# Shaping a minibinder for the ATP synthase epsilon chain

Picture a surface in two parts: a stretch of beta strands edged by loops and, beside it, a helix that runs into a loop near the end of the chain. This is what our binder covers on the ATP synthase epsilon chain from Burkholderiaceae.

Here is the target: MGQTLLNLTIATPLDMVVNHAAVRALRAEDESGAFGIRPGHAEFLTMLVPSVVRWVAPDGARRFCAVDGGVMTVMGGRVVAIACREAIAGDSLEWLEREVARVRAAQLDAERRVRVETVRLHAQAVRQMLRYLRGPLAPDGQDIPAAKERGQ

And here is the starting binder, with 81 residues in three helices: SEAEEELEELEEKYPFYIEMLVDIFKLAMKMYDEAREAGDEEAAEKAIRAFDKVVDLLLEFVVEFIPNLKEILKEIEEEEE

Backbone model:
């Protein structure tokens, strides 16, 4: 009776495609394959591949959202956040799988990769933008080890 | 400064996305540190790749939604020197 639920948000820059949805169980896919998340899951961070995220609503309904990849986290054993560039919610797994296949084939990032690569070369500028973008202003300083260690 | 005003507008308009990216950054840092302390090289590399992906998402957001991005980046580089 007392059922613990996940809280799922899937967001793109323009839209919260899934906005704090209650979820009994969720399945997603990263480079290692498909995996499931349930309430009480340990803190978790992974990068999704283009795929269909699927979950079970509290009423038992199956829900689906195609994502073009992105980063997924589970925090506090309950809060699931997915940040991605593009996402499409829909009612049909098969239809969404076709949309994902089309996305994978289209090679969407050629021009965007050039822009991102240009700005990535200025890792310190990215750090300063993150400082401004944080709003309530998390602390800072040593918060981007990957960019520093890899940008050598 | 114009760059500061533009960033503030984006934060007001897209507060959930930016807040979510910041939270993901924090978790990635924590998991990187934990992986290094445990000697788990695979987990550390995964955390690094997640950092890179969050940076890509943030840059795409900034590039798409901040006009004059080239000038803003140029000003920041000059301040660094």
């Amino acid at each position: 009776m007392g059922q613990t639920l996940l809280n799922l948000t899937i967001a793109t820059p323009l839209d919260m495609v899934v906005n704090h949805a209650a979820v009994r169980a969720l399945r997603a896919e990263d480079e290692s394959g498909a995996f499931g998340i349930r309430p009480g899951h340990a803190e978790f961070l992974t990068m999704l591949v283009p795929s269909v995220v699927r979950w079970v609503a509290p009423d038992g309904a199956r829900r689906f959202c195609a994502v073009d990849g992105g980063v997924m986290t589970v925090m506090g054993g309950r809060v699931v956040a997915i940040a991605c560039r593009e996402a499409i919610a829909g009612d049909s797994l098969e239809w969404l799988e076709r949309e994902v296949a089309r996305v994978r084939a289209a090679q969407l990032d050629a021009e965007r990769r050039v822009r991102v690569e240009t700005v990535r070369l200025h890792a310190q500028a990215v750090r300063q933008m993150l400082r401004y973008l944080r709003g309530p202003l998390a602390p800072d300083g040593q918060d981007i080890p990957a960019a520093k260690e890899r940008g050598q | 400064s114009e760059a500061e005003e533009e960033l503030e507008e984006l934060e007001e308009k897209y507060p959930f996305y930016i807040e979510m990216l910041v939270d993901i950054f924090k978790l990635a840092m924590k998991m990187y540190d934990e992986a290094r302390e445990a000697g788990d090289e695979e987990a550390a590399e995964k955390a690094i790749r997640a950092f890179d992906k969050v940076v890509d998402l943030l840059l795409e957001f900034v590039v798409e939604f901040i006009p004059n991005l080239k000038e803003i980046l140029k000003e920041i580089e000059e301040e660094e020197e």

All the structures are models, and every effect on binding is a computed estimate that no experiment has checked. At each step, we make replacements in the binder and compare the result with the best design so far.

## The target's helix and the loop beyond it

Step 1 pairs Y32->A with E80->M. In the binder's first helix, Y32 rests on target P145, while E80, in the third, grazes target Q124 and Q128. Predicted binding is essentially unchanged, so we keep the starting design. A32 loses its contact and M80 settles against Q128, so the two may offset each other, or neither may matter much.

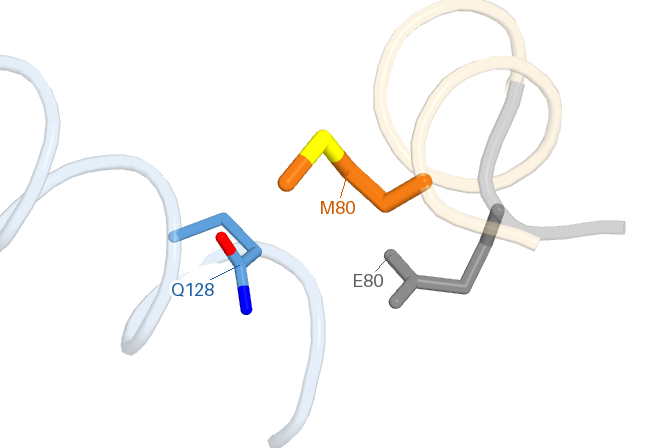
E80->M beside target Q128, with the old binder overlaid on the new pose; in the close-ups, old side chains are gray, new ones orange and target residues blue. Only one of the repeated predictions is pictured each time, with dashes for its possible hydrogen bonds; the description keeps to bonds found in a majority of the models.

Step 2 makes I48->N, D52->S, L58->P and F61->Y, all in the second helix. I48 lies against target A146 and R150, D52 brushes A146, L58 meets L130 and L133, and F61 meets P13. The set is predicted to diminish binding, and we drop it. The binder moves, N48, S52 and P58 hold no lasting contact, and Y61 only skims P13. Proline disrupts helical hydrogen bonding, which makes P58 a suspect, though it is not tested alone.

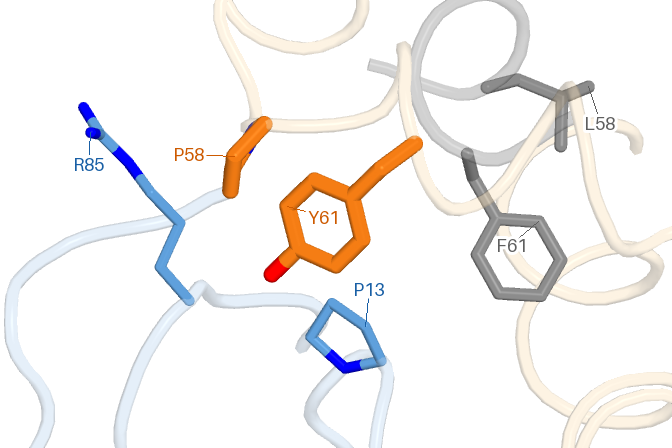
F61->Y and L58->P with target P13 and R85, the old binder overlaid on the new pose.

Step 3 is F25->M, at a first-helix residue that hardly reaches target I144. This replacement is predicted to boost binding and gives us a new best design so far. M25 now lies against target L130. A flexible hydrophobic chain probably fits this greasy helix face better than a rigid ring does.

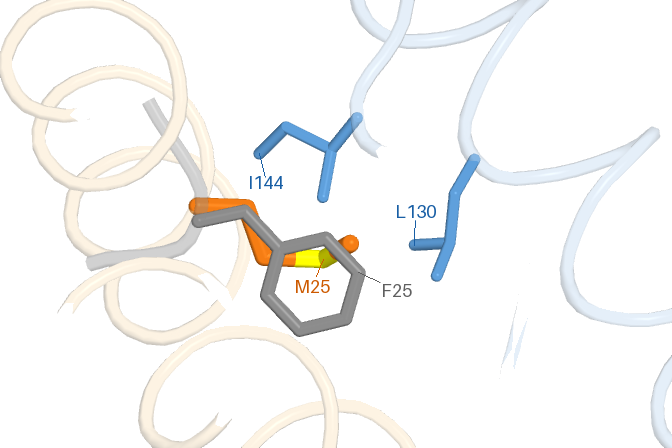
F25->M with target L130 and I144.

## Between the strands and the helix

In step 4 we have F51->V and L57->I. F51 touches target I144, and L57 covers target A83 and C84. Together they are predicted to diminish binding, so neither stays. V51 still reaches I144, but I57 only brushes G70 and A83. Both new side chains branch close to the backbone, which may suit the helix and its packing less well.

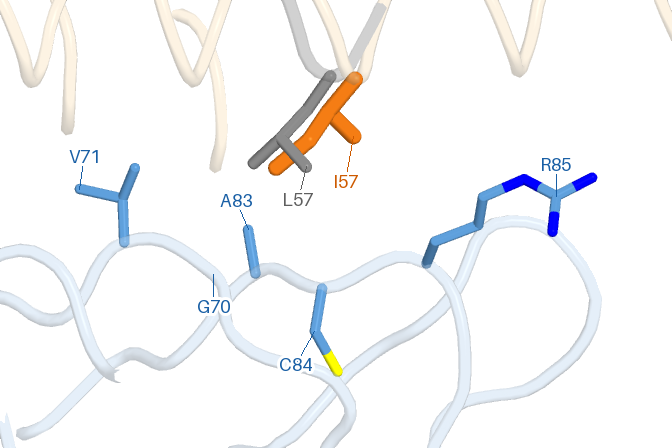
L57->I among target G70, V71, A83, C84 and R85.

Step 5 tries E11->I, where the glutamate currently has no stable partner on the target. The model predicts no real change in binding, and E11 remains. I11 finds target L133, but the binder repositions and loses contacts with target T9 and V119, perhaps cancelling the gain.

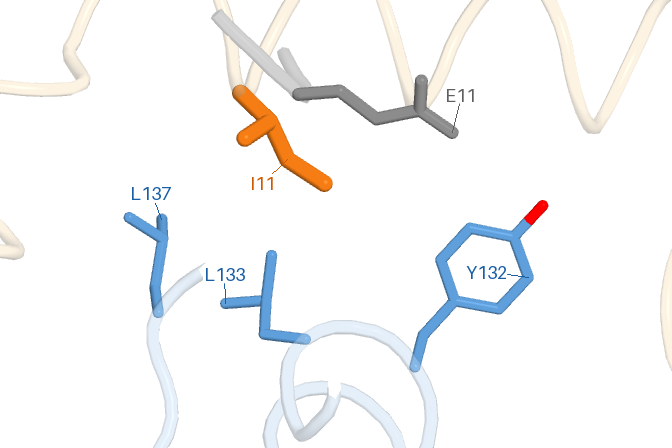
E11->I near target Y132, L133 and L137, the old binder overlaid on the new pose.

Step 6 combines I24->M and M29->I. I24 sits on target V71 and T73, whereas M29 makes no persistent contact. The pair is predicted to boost binding, and we carry both forward. M24 keeps the old partners and extends across target A81, I82 and A83, while I29 picks up target I144. Fuller hydrophobic coverage is the likely reason, though we cannot divide the credit.

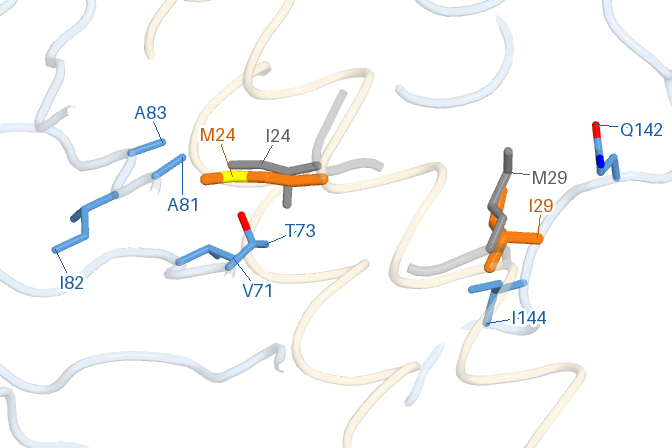
I24->M and M29->I with target V71, T73, A81, I82, A83, Q142 and I144.

Step 7 brings M20->I, I48->E, D52->E and F61->Y. On the target, M20 covers A11, A81 and A83; I48 meets I144 and R150; D52 hydrogen-bonds to the backbone of A147; and F61 rests on P13. This combination is predicted to boost binding and becomes the best design so far.

I20 and E48 make only light contacts, and Y61 stays on P13. E52 now lies against target H122, with a hydrogen bond involving the backbone, and binder F51 gains target L130. Closer engagement of the target's helix may explain the result, but no single replacement is isolated. Notice that F61->Y was also in the set we dropped at step 2.

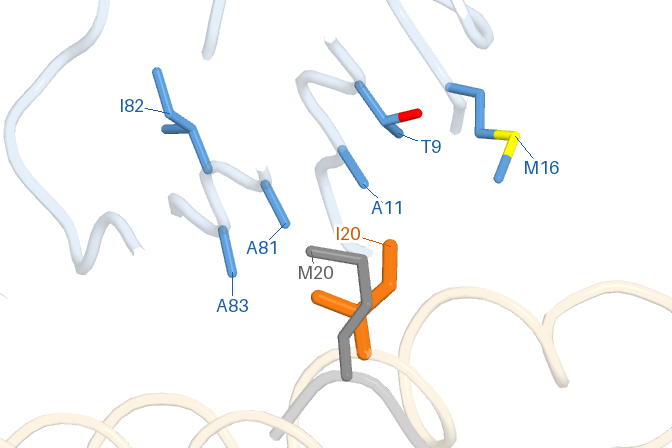
M20->I with target T9, A11, M16, A81, I82 and A83.

## The first strand and the P13 loop

Step 8 introduces Y17->W and I20->R. Y17 lies over target A11, T12 and P13, and I20 lightly touches a patch that includes A11, A81 and A83. These replacements are predicted to diminish binding and are set aside. W17 keeps the tyrosine's partners and adds A83, while R20 rests on A81. A charge on this mostly nonpolar patch may be costly, or the larger ring may crowd it.

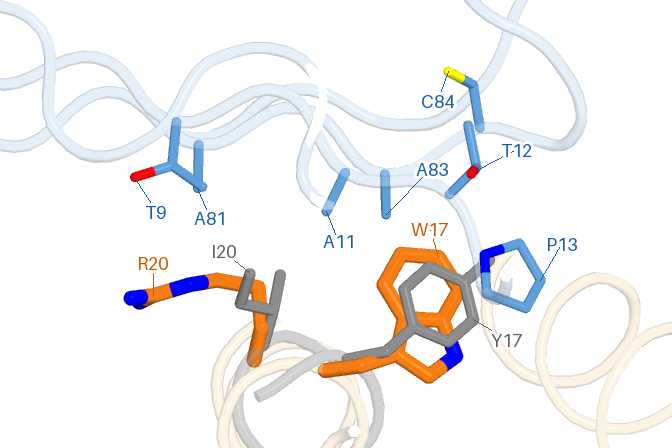
Y17->W and I20->R with target T9, A11, T12, P13, A81, A83 and C84.

For step 9, take Y14->R and Y32->F. Y14 contacts target P13 and L14, and Y32 contacts target I144 and P145. Binding is predicted to stay about level, and we keep both tyrosines. R14 just grazes its loop, and F32 retains P145. As the binder resettles, its L59 gains contacts on the target's helix while its M25 and I29 lose some, possibly an even trade.

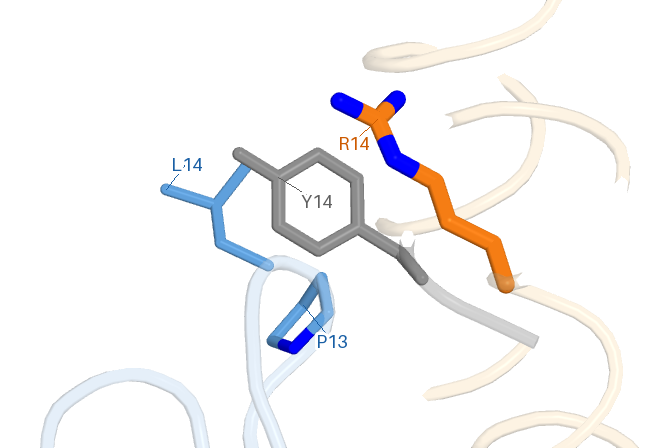
Y14->R beside target P13 and L14.

## The L45 strand and the helix around H122

Step 10 makes K46->Q, A50->N, V55->I and E80->R. K46 touches target T46, A50 sits against L45 and M47, and V55 nestles among A125, V126 and M129; E80 has no regular partner. The prediction is diminished binding, so we move on without them. N50 hydrogen-bonds to the backbone of target L45, but Q46 and I55 make only glancing contacts, and R80 no lasting one. The binder shifts, and its D33 loses a salt bridge to target R134. Extra bulk at 50 and 55 may be upsetting a close fit.

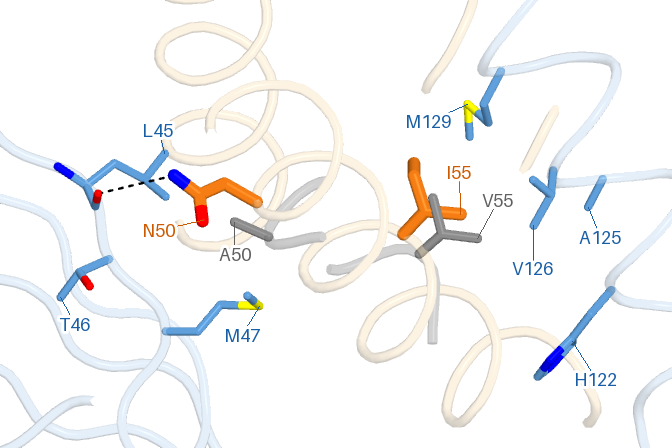
V55->I and A50->N with target L45, T46, M47, H122, A125, V126 and M129.

Step 11 is D56->E, lengthening an acid that rests on target H122. Predicted binding hardly moves, and D56 stays. E56 merely brushes H122, which suggests that close contact from this position is not critical.

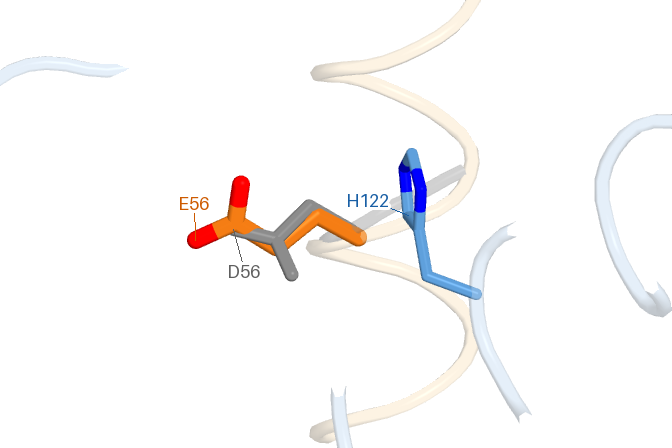
D56->E beside target H122.

## Across both surfaces

Step 12 combines Y17->E, D33->R, E48->A and L58->Q. Y17 covers target A11, T12 and P13, D33 pairs with R134, E48 skims I144 through A146, and L58 meets M129. This set is predicted to diminish binding sharply, and we discard it. The binder is displaced, E17 touches M16 instead, and the other new residues keep no consistent contact. Plausibly the losses add up: ring and leucine packing are gone, and a positive charge replaces the partner of target R134.

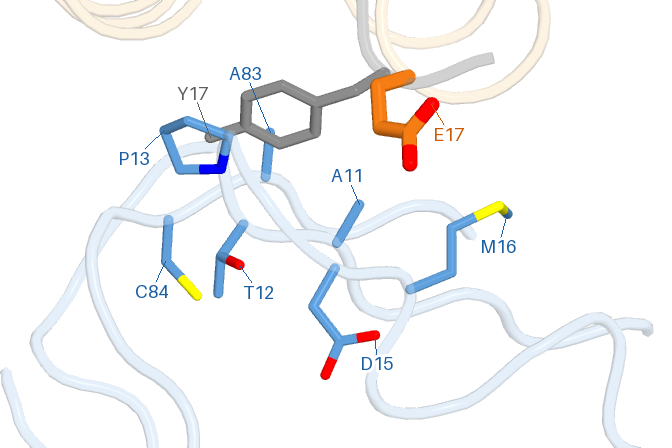
Y17->E with target A11, T12, P13, D15, M16, A83 and C84.

Step 13 tests K46->Q, E48->W, E52->Q and L69->V. K46 touches target T46, E48 skims the I144 loop, E52 engages H122, and L69 has no steady contact. We see little change in predicted binding and adopt none of them. Q46 hydrogen-bonds to the backbone of target L45, V69 remains unengaged, and Q52 preserves the H122 interactions, so those seem not to need a charge. W48 spreads over target V126, L130, I144 and P145; the contacts do not explain why that brings no net gain.

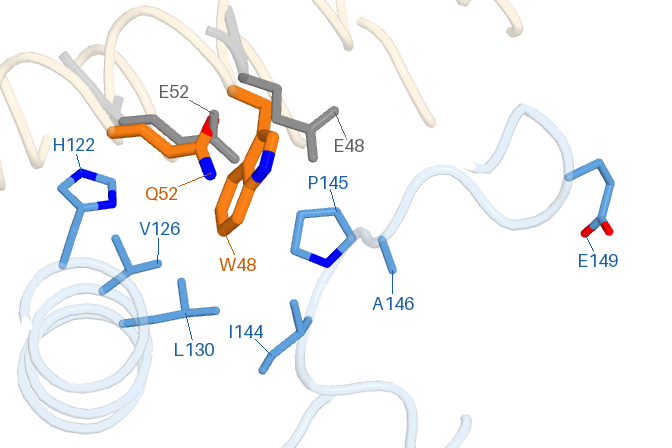
E48->W and E52->Q with target H122, V126, L130, I144, P145, A146 and E149.

Step 14 makes L21->M, F51->L, K53->W and E77->D. L21 grazes target A83; F51 sits among V126, M129, L130 and I144; K53 lies along M47 and V71; and E77 has no firm partner. Together they are predicted to diminish binding greatly, and all are dropped. M21 settles on A83, D77 brushes Q128, and W53 extends to G70, A83 and C84. But L51 loses the ring's contacts, and binder E60 no longer rests against target R85. Losing that ring is a likely cause, consistent with step 4, although bulky W53 could contribute.

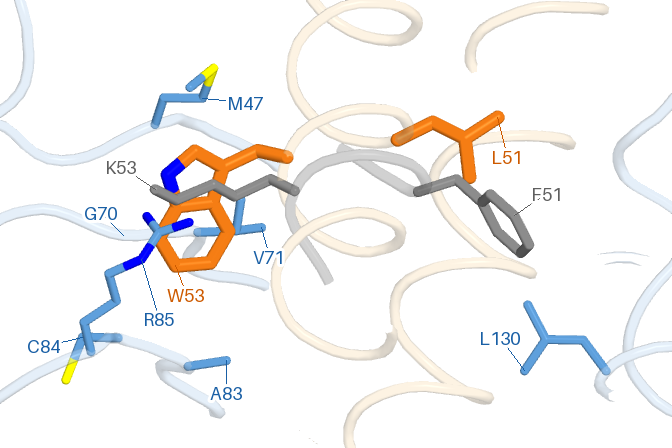
K53->W and F51->L with target M47, G70, V71, A83, C84, R85 and L130.

## R85, L45 and E31 on the target

Step 15, E60->D, shortens an acid that lies against target R85 and forms a salt bridge with it. The replacement is predicted to leave binding much as it was, so we retain E60. D60 preserves both interactions, suggesting that either length serves.

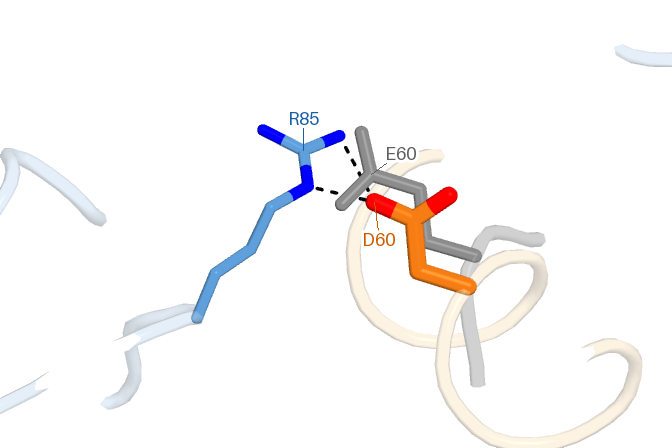
E60->D beside target R85.

Step 16 is A47->Y, where the binder's alanine scarcely reaches target L45. Again the predicted effect on binding is negligible, and the alanine stays. Y47 and binder L27 now contact L45, but binder M31 lets go of it, so coverage may simply be redistributed.

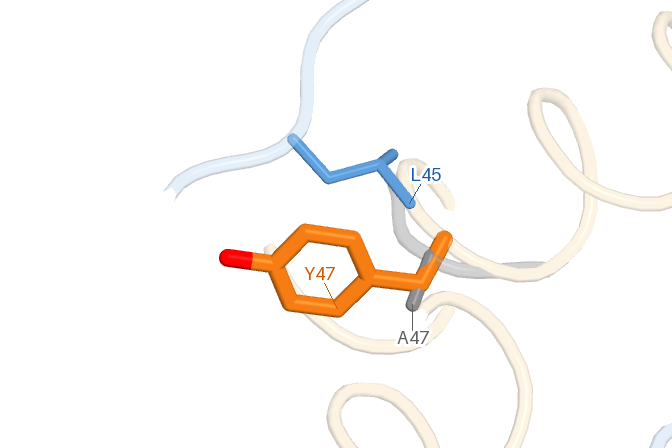
A47->Y beside target L45.

Step 17 tries R49->K. The arginine forms a salt bridge with target E31 and lies against target M47. Predicted binding is about the same, and we keep R49. K49 holds M47 but loses the bridge, which therefore seems to contribute little.

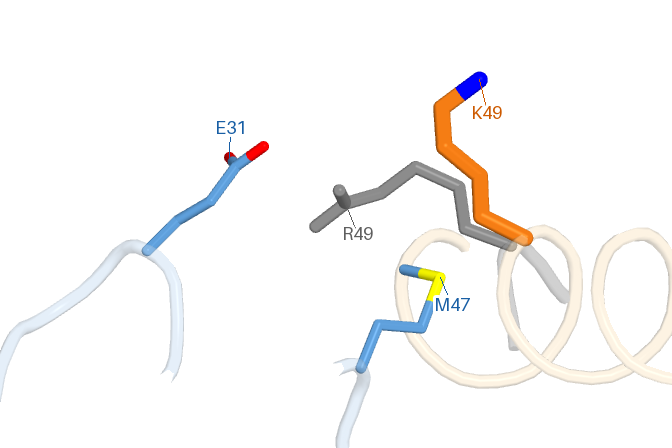
R49->K with target E31 and M47.

## What this target wants

The best design overall comes from step 7. It carries M20->I, I24->M, F25->M, M29->I, I48->E, D52->E and F61->Y. It is predicted to bind far better than the starting design, and its modeled interface is a confident one.

Its sequence is: SEAEEELEELEEKYPFYIEILVDMMKLAIKMYDEAREAGDEEAAEKAERAFEKVVDLLLEYVVEFIPNLKEILKEIEEEEE

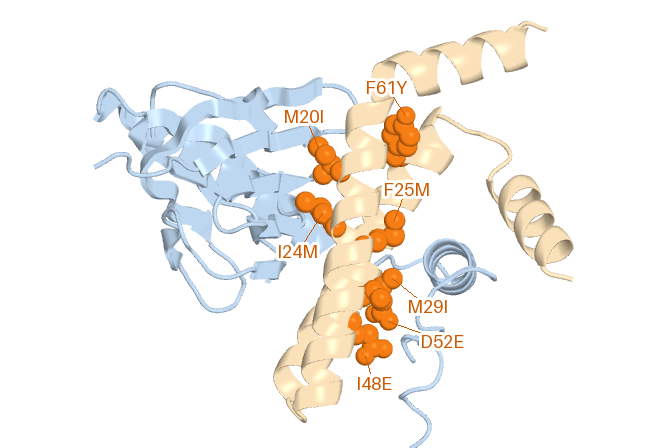
The whole final complex, with the target pale blue, the binder pale orange and side chains that differ from the start as orange spheres.

The predictions favor hydrophobic coverage of both target surfaces. On the strands, that means a long, flexible binder M24 across target V71, T73 and A81 through A83, with binder L57 over A83 and C84. On the target's helix, binder M25, I29, F51, V55 and L58 cover the face formed by V126, M129, L130 and L133. Methionine at 25 is the only gain shown in isolation; the other favorable replacements come in groups.

Around this core, the models favor keeping binder Y17 by target P13, a small side chain at 50, and a glutamate or glutamine at 52 by target H122. The binder's D33 pairs with target R134, and either acid at 60 pairs with target R85. Binder positions 11, 32, 47, 49 and 56 appear to tolerate the replacements tried.

The predictions argue against shrinking binder F51, putting proline or a polar residue at 58, placing a charge at 17 or 20, and reversing the charge at 33, though each warning comes from a combined change. Above all, they favor a fit that engages strands and helix together, since added contacts alone often bring no predicted gain.